# Mutational analysis of an antibody Fv against a Pseudoduganella response regulator

Target sequence: MTLPLPRILVVDDNRDAADILAELLTLHGMTARAVYGGAEAIAFAALYEPHLVLLDLGMPEVDGYAVARALRSQPGNQPYIVALTAWDDVATQVRVREAGFNRHVAKPSSLPAILRIIGEHAKVAPDGARAEEPAAPPGGQPPVAG

Starting Fv: VH: QVQLVQSGAEVKKPGASVKVSCKASGYTFSAYAMSWVRQAPGQGLEWMGVINHGNITLYAQKLQGRVTMTTDTSTSTAYMELRSLRSDDTAVYYCARVRRRSFDVWGQGTTVTVSS VL: DIQMTQSPSSLSASVGDRVTITCRASEDISDLLSWYQQKPGKAPKLLIYAADNLETGVPSRFSGSGSGTDFTLTISSLQPEDFATYYCQQTNDPVTFGQGTKLEIK

Folding the sequences together gives this model.
């Protein structure tokens, strides 16, 4: 018997890169879907409710920072969000943390590195719950808080 | 008590537009996405699209270019506009709240009839 | 697009019968499947979310099962109010409904 594998959303405006990564994750037994822009990611997340999001930062129009902030403002289970970044400088690390990402991975991203992050998250965050959630912004309150 | 109350029935001619409203109450409106679904007479359910936080939308491919979904948070109201109406757009149009990967609360439906 | 095929398209049954309705996805949708009940002239009503979770206020005679491509809605002992049309729905890419199963009184 194995624990349930996470639902993964791959977000990258490079369609081939997103599709290849989602396919590779599916071959490793996960549920993985690719979307190709920030707006699509935000809208689809309500229907899909990913456990983990692999999110490119440098997308046109709606960038990865905007996606992360939008996902953090939604109620319910909060996804683990991994930034896929071309840069690893201090300014980028600060922006990533402030936007609500849990982790970052330098591009080009290796499948072993991504699988390691997914494996670490699955061990501590049972389906429907999150053990390593970042501090959620207060705006993510339950619906009845109005 | 969570409720979605839709605007009344509409009769339109081909080529016109229709805008259906869906007023929400009993929950924090901006915290949940809203989806729209239609049902032609005697037919099954057809998904039209979803609108999420910040008026961010995803539409069914068949309707792309003809449909616009918006929300007004100050009135807790979602809107769906369908343009360039055809007779096969005759249907009951529903709004539904998205929660837990499903549509847990539905409006009462708005009948739109497109006829010459 | 993911195709959702329900079986049967219609059936007749008696009060007290055990009824099974199936839904097949054209590709793996994990547990991203919901079941709805619709009575004539009414909006659909959510019964089951995430394949096997009973929505609040839905009688325990309703149950869902399955994962991947094959899913089942079961009504363990039909009641008069259960005669309706039933729809499955996937939310994996992005949304498709099954064509419906009409359940009629015998």
């Amino acid at each position: 018997m194995t624990l349930p594998l996470p639902r993964i959303l791959v977000v990258d405006d490079n369609r081939d890169a997103a599709d290849i990564l989602a396919e590779l994750l599916t071959l490793h037994g996960m549920t993985a879907r690719a979307v190709y822009g920030g707006a699509e990611a935000i809208a689809f997340a309500a229907l899909y409710e990913p456990h983990l999001v692999l999110l490119d930062l440098g997308m046109p129009e709606v960038d990865g920072y905007a996606v992360a902030r939008a996902l953090r403002s939604q109620p319910g289970n909060q996804p683990y969000i991994v930034a896929l970044t071309a840069w690893d400088d201090v300014a980028t690390q600060v922006r990533v943390r402030e936007a609500g990402f849990n982790r970052h991975v330098a591009k080009p991203s290796s499948l072993p590195a991504i699988l390691r992050i997914i494996g670490e998250h699955a061990k501590v965050a049972p389906d429907g719950a999150r053990a390593e959630e970042p501090a959620a912004p207060p705006g993510g309150q339950p619906p009845v808080a109005g | 008590q969570v409720q979605l109350v839709q605007s009344g029935a509409e009769v339109k001619k081909p080529g016109a537009s229709v805008k259906v409203s869906c007023k929400a109450s009993g929950y924090t409106f901006s915290a949940y996405a809203m989806s729209w679904v239609r049902q032609a007479p005697g037919q099954g359910l057809e998904w039209m699209g979803v609108i999420n936080h910040g008026n961010i939308t995803l539409y069914a491919q068949k309707l792309q270019g003809r449909v616009t979904m918006t929300t007004d948070t100050s009135t807790s109201t979602a809107y769906m506009e369908l343009r360039s109406l055809r007779s096969d757009d005759t249907a009951v149009y529903y709004c539904a709240r998205v929660r837990r990967r499903s549509f847990d609360v539905w409006g009462q439906g708005t009948t739109v009839t497109v006829s010459s | 697009d993911i195709q959702m095929t329900q079986s049967p398209s219609s059936l007749s049954a008696s009060v007290g019968d055990r009824v099974t309705i199936t839904c097949r996805a054209s590709e793996d949708i994990s547990d991203l499947l919901s079941w709805y009940q619709q009575k004539p002239g009414k909006a659909p009503k959510l019964l089951i979310y995430a394949a096997d979770n009973l929505e609040t206020g839905v009688p325990s005679r309703f149950s869902g099962s399955g994962s991947g491509t094959d899913f089942t809605l079961t009504i363990s002992s039909l009641q008069p109010e259960d005669f309706a049309t039933y729809y499955c729905q996937q939310t994996n890419d992005p949304v498709t409904f099954g064509q419906g199963t009409k359940l009629e009184i015998k």

The target is a response regulator receiver domain-containing protein from *Pseudoduganella*, and the sequence may represent a single domain. The site centers on the helix bearing Ala43, Phe44, Leu47 and Tyr48. It is flanked by strand residues Arg7, Thr31 and Arg33 and by loop residues including Glu49 and Pro75.

Antibody residues carry the prefix H: (heavy) or L: (light) and are numbered sequentially along each chain; unprefixed residues belong to the target. Each mutant is compared with the template, the best design at that point. All structures, and all gains, losses and neutral effects, are computed rather than measured.

## H:Tyr32→Thr + H:Thr57→Asn

This mutant is predicted to diminish binding, and the template is unchanged. Neither tyrosine nor threonine at H:32 in CDR-H1 makes a stable target contact, and H:57 in CDR-H2 only grazes Ala43 before and after. The contacts do not explain the decline.

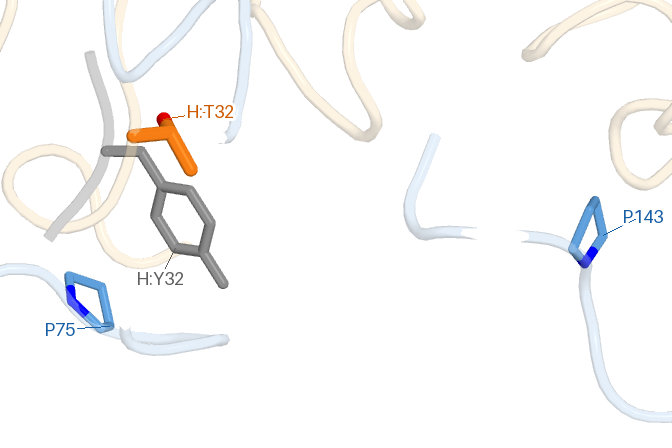
H:Tyr32→Thr near Pro75 and Pro143, with the old side chain in gray, the new one in orange and target residues in blue. Dashes in these pictures mark polar contacts in a single prediction; a bond that most other predictions lack is treated as absent in the text.

## H:Arg101→Leu + L:Leu32→Pro

Computed binding goes down sharply, and the pair is discarded. In the template, H:Arg101 of CDR-H3 forms a salt bridge with Glu49 and lies against Tyr48 and Arg7, despite the latter's like charge. L:Leu32 of CDR-L1 also rests on Arg7 and Tyr48.

The mutant has no reliably modelled binding mode. Leucine cannot form the salt bridge and proline constrains the backbone, so either mutation could disrupt this shared patch.

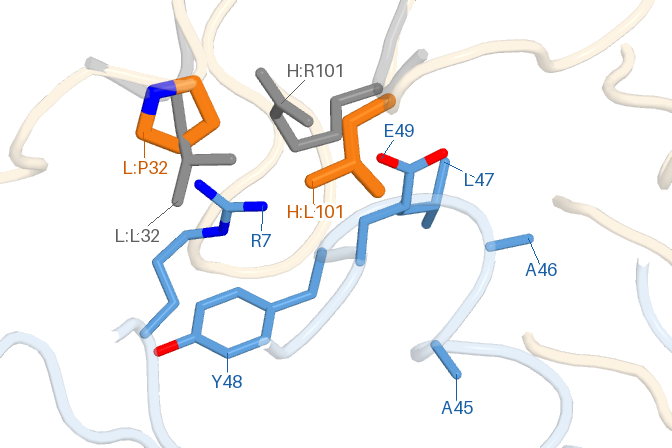
H:Arg101→Leu + L:Leu32→Pro, superimposed on the template's pose, with Arg7 and the stretch from Ala45 to Glu49.

## H:Arg101→Asn + L:Thr91→Ala

The combination is predicted to be strongly deleterious and is rejected. Again, the Fv cannot be placed on the target with confidence. Asparagine is polar but lacks arginine's reach and charge. Because L:Thr91 of CDR-L3 only brushes Phe44, Leu47 and Tyr48, the loss of H:Arg101 is the likelier cause, although it is not isolated.

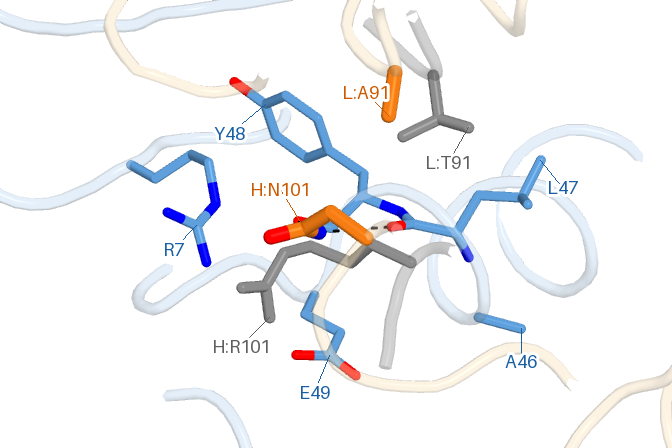
H:Arg101→Asn + L:Thr91→Ala with Arg7, Ala46, Leu47, Tyr48 and Glu49.

## H:Tyr27→Lys + H:Arg101→His

This mutant ranks far lower than the template, which is retained. Position H:27 in CDR-H1 has no persistent target contact as either residue. H:His101 hydrogen-bonds to Arg7 and to the backbone of Leu47 and Tyr48, and it touches Glu49 without forming a salt bridge.

Leucine, asparagine and histidine at H:101 all accompany large predicted losses. Each comes with a second mutation, but together they suggest that this patch needs a long, positively charged side chain.

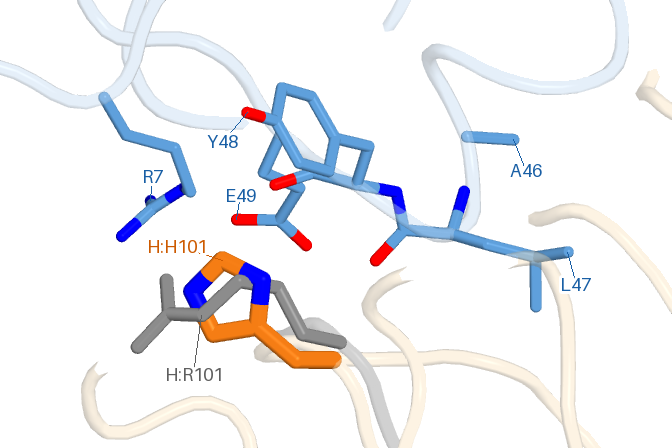
H:Arg101→His with Arg7, Ala46, Leu47, Tyr48 and Glu49.

## H:Tyr27→Pro + H:Phe103→Val

The mutant underperforms in silico and is set aside. H:Phe103 of CDR-H3 packs against Leu47, whereas the smaller valine loses steady contact with the target, and the Fv shifts position. Reduced hydrophobic cover for Leu47 is a plausible cause. H:27 remains off the interface, though proline could alter the shape of its loop.

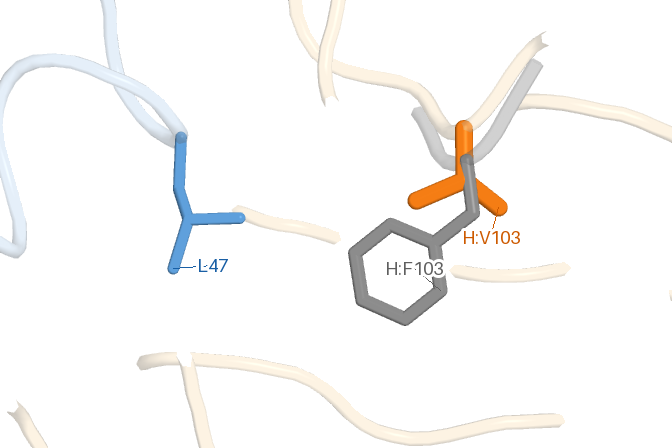
H:Phe103→Val beside Leu47.

## L:Asp93→Asn + L:Pro94→Tyr

These CDR-L3 mutations are predicted to boost binding, and the mutant becomes the template. L:Asp93 has no stable target contact, while L:Asn93 settles against Arg33. L:Tyr94 keeps proline's packing on Phe44 and adds a hydrogen bond to Glu40.

Tyrosine suits a surface where an aromatic residue adjoins an acidic one, since it offers both a ring and a hydroxyl. Removing the aspartate's charge near Glu40 may also help; the two contributions cannot be separated.

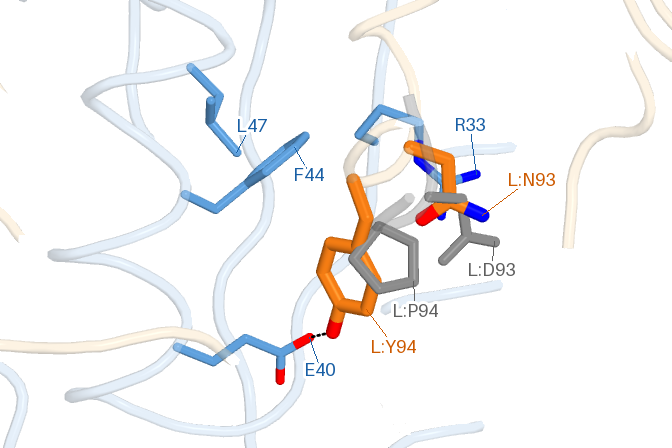
L:Asp93→Asn + L:Pro94→Tyr with Arg33, Glu40, Phe44 and Leu47.

## H:Asn52→Phe + L:Leu32→Ile

Predicted binding falls steeply, so neither mutation is kept. In the template, H:Asn52 of CDR-H2 lightly touches Ile42 and Gln74, and L:Leu32 contacts Arg7 and Tyr48. No dependable pose emerges for the mutant. Phenylalanine may be too bulky for its space, or the β-branched isoleucine may fit poorly against Tyr48.

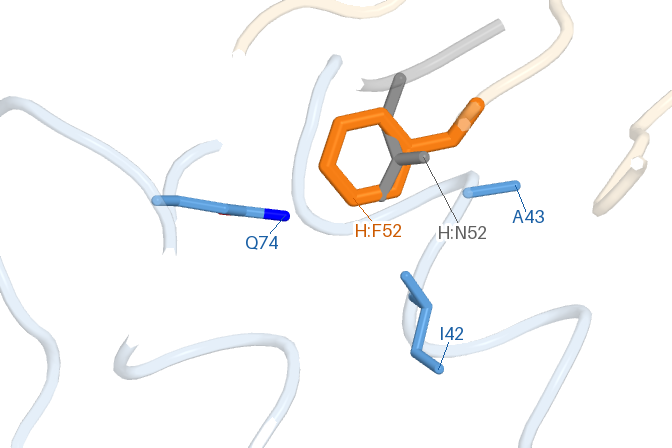
H:Asn52→Phe with Ile42, Ala43 and Gln74.

## L:Thr91→Ile + L:Asn92→Phe

The pair is predicted to be beneficial and is carried forward. L:Asn92 packs only against Arg33, whereas L:Phe92 lies along Thr31, Ala32 and Arg33 and hydrogen-bonds to Arg33 through its backbone. L:Ile91, like threonine, only skims Phe44, Leu47 and Tyr48. Elsewhere, L:Tyr49 gains contact with Asp127, and L:Glu27 loses a salt bridge to Arg33.

The broad ring covering the target strand offers the clearest explanation, although isoleucine may also suit its nonpolar surroundings.

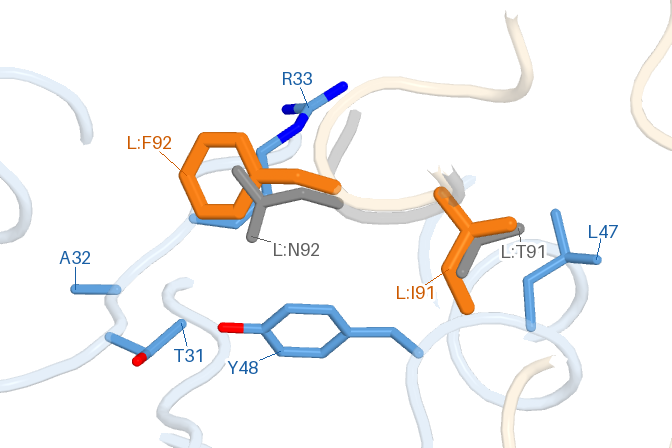
L:Thr91→Ile + L:Asn92→Phe with Thr31, Ala32, Arg33, Leu47 and Tyr48.

## L:Ala50→Asn + L:Asn53→Leu

These CDR-L2 mutations are predicted to be neutral and are not adopted. Both original residues make only glancing contact with Asp127. L:Asn50 additionally grazes Arg7, and L:Leu53 packs on Asp127. A nonpolar side chain against a carboxylate probably offers little, consistent with the unchanged ranking.

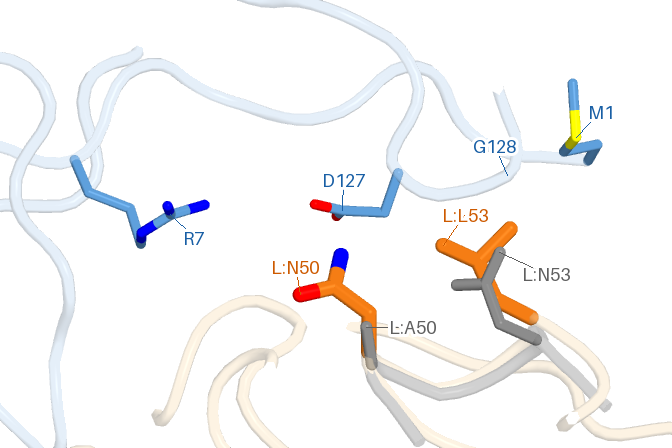
L:Ala50→Asn + L:Asn53→Leu with Met1, Arg7, Asp127 and Gly128.

## L:Ile91→Thr + L:Phe92→Glu

This mutant ranks far lower, leaving the template in place. L:91 reverts to threonine with the same marginal contacts. L:Glu92 forms a salt bridge with Arg33 but gives up phenylalanine's packing along the strand and its backbone hydrogen bond. Charge pairing with Arg33 appears to be a poor substitute for that coverage, though the reversion may share responsibility.

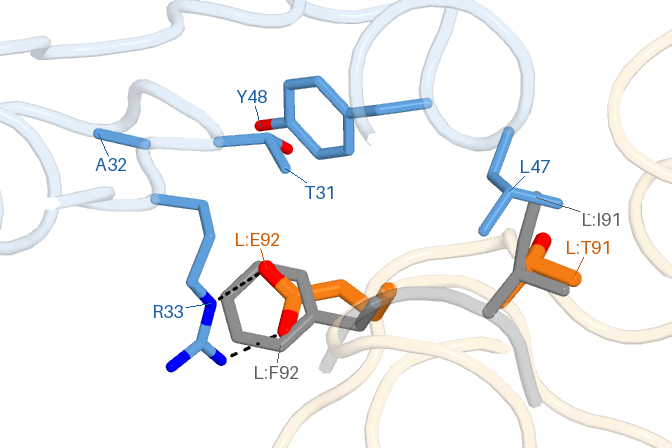
L:Ile91→Thr + L:Phe92→Glu with Thr31, Ala32, Arg33, Leu47 and Tyr48.

## H:Gly54→Asp + H:Arg99→Gly

Computed binding goes up, and this mutant becomes the template. H:54 in CDR-H2 has no steady target contact as either residue. In CDR-H3, H:Arg99 just reaches Ala131, and H:Gly99 just reaches Glu49.

The main changes occur elsewhere. H:Thr28 gains a hydrogen bond to Glu132, while H:Ala31 packs on Glu132 and forms a backbone hydrogen bond to Arg130. L:Val95 loses its contact with Leu47. Removing a bulky cation may let the target's C-terminal segment, including Arg130, approach CDR-H1, but a role for H:Asp54 is not excluded.

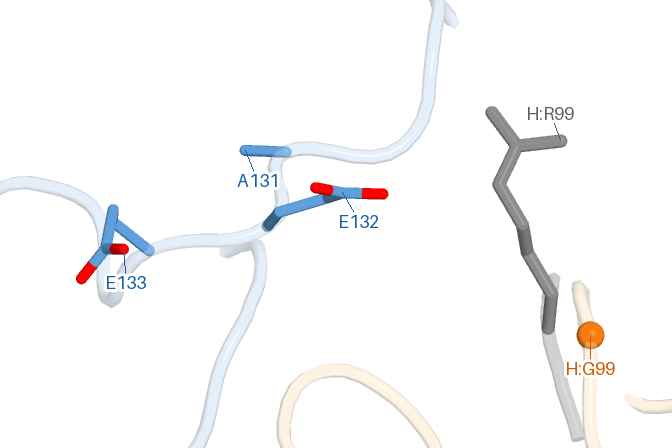
H:Arg99→Gly with Ala131, Glu132 and Glu133.

## H:Arg100→His + L:Ser30→Asn

The mutant performs about as well as the template in silico, and the template stands. H:Arg100 of CDR-H3 forms salt bridges with Glu49 and Asp127 and hydrogen-bonds to the backbone of Gly128 and Ala129, but it also lies against the like-charged Arg130. H:His100 hydrogen-bonds to Glu49 and the Gly128 backbone and packs on Glu49 and Asp127. H:Gly99 gains a backbone hydrogen bond to Arg130.

Relief of repulsion and the new bonds may offset the lost salt bridges. In CDR-L1, L:Asn30 preserves serine's hydrogen bond and packing with Thr31.

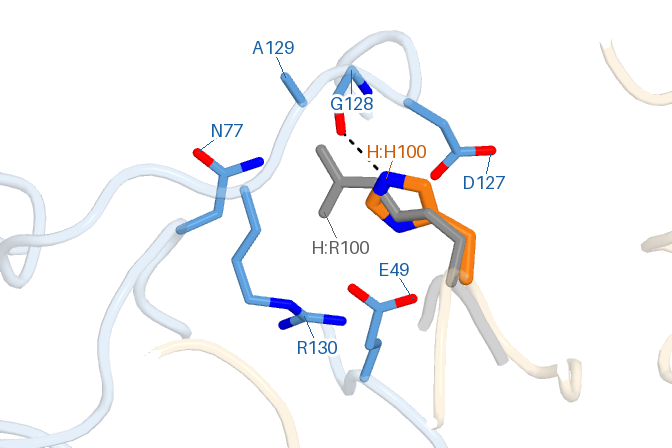
H:Arg100→His with Glu49, Asn77 and the stretch from Asp127 to Arg130.

## L:Leu32→Thr + L:Ile91→Leu

This pair is predicted to be deleterious and is dropped. L:Thr32 loses leucine's packing on Tyr48. L:Leu91 engages Leu47 more fully than isoleucine does, while L:Phe92 gains contact with Tyr48 and L:Val95 regains Leu47.

However, H:Arg101 loses its salt bridge to Glu49, and H:Arg100 no longer bonds to the Ala129 backbone or sits near Arg130. The added nonpolar contacts apparently do not compensate for the disturbance around Tyr48 and Glu49.

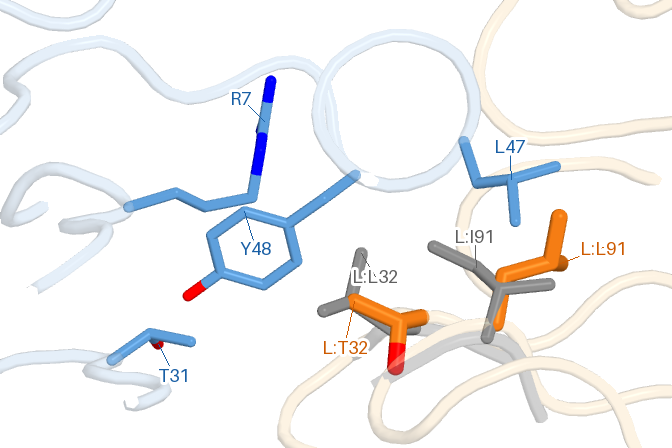
L:Leu32→Thr + L:Ile91→Leu with Arg7, Thr31, Leu47 and Tyr48.

## H:Ala31→Asp + L:Phe92→Glu

The mutations are predicted to diminish binding and are not retained. H:Asp31 still touches Pro75 but loses alanine's contacts with Arg130 and Glu132, possibly through repulsion by Glu132. L:Glu92 only skirts the strand, Phe44 and Tyr48, here without a salt bridge.

L:Leu32 regains contact with Arg7, but the H:Thr28–Glu132 hydrogen bond, H:Tyr32–Arg130 packing and H:Arg100–Asp127 salt bridge all disappear. Either mutation could account for the decline.

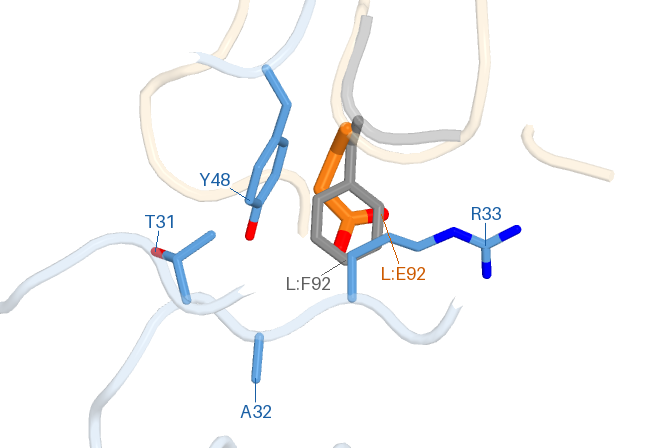
L:Phe92→Glu with Thr31, Ala32, Arg33 and Tyr48.

## Final design

The best design combines H:Gly54→Asp + H:Arg99→Gly + L:Thr91→Ile + L:Asn92→Phe + L:Asp93→Asn + L:Pro94→Tyr. It ranks far higher than the starting Fv, and its interface is predicted with confidence.

Final Fv: VH: QVQLVQSGAEVKKPGASVKVSCKASGYTFSAYAMSWVRQAPGQGLEWMGVINHDNITLYAQKLQGRVTMTTDTSTSTAYMELRSLRSDDTAVYYCARVGRRSFDVWGQGTTVTVSS VL: DIQMTQSPSSLSASVGDRVTITCRASEDISDLLSWYQQKPGKAPKLLIYAADNLETGVPSRFSGSGSGTDFTLTISSLQPEDFATYYCQQIFNYVTFGQGTKLEIK

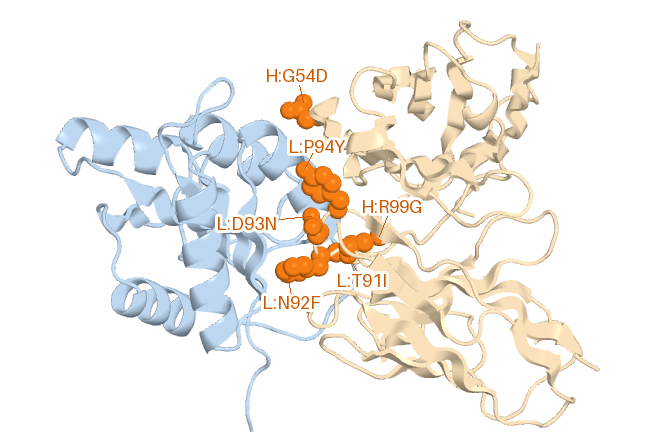
The final complex, with the target in pale blue, the Fv in pale orange and side chains that differ from the start as orange spheres.

## What the predictions favor at this site

The predictions favor hydrophobic cover on the central helix: H:Val50, H:Val98 and H:Phe103 on Leu47, H:Leu58 on Phe44, H:Ile56 on Ala39 and Ile42, and L:Leu32 on Tyr48. Beside the helix, they favor arginine at H:101 to pair with Glu49. H:100 and L:30 appear more tolerant, accepting histidine and asparagine in combination.

In CDR-L3, the preferred pattern is an aromatic ring at L:92 along the Thr31–Arg33 strand, a neutral amide at L:93 against Arg33, and tyrosine at L:94 bonding to Glu40. Small residues at H:31 and H:99 accompany closer contact with Arg130 and Glu132.

Because the mutations come in pairs, these individual preferences are inferences. With that limit, the predictions argue against replacing H:Arg101 or L:Leu32, shrinking H:Phe103, adding bulk at H:52, or placing acidic side chains at L:92 or H:31.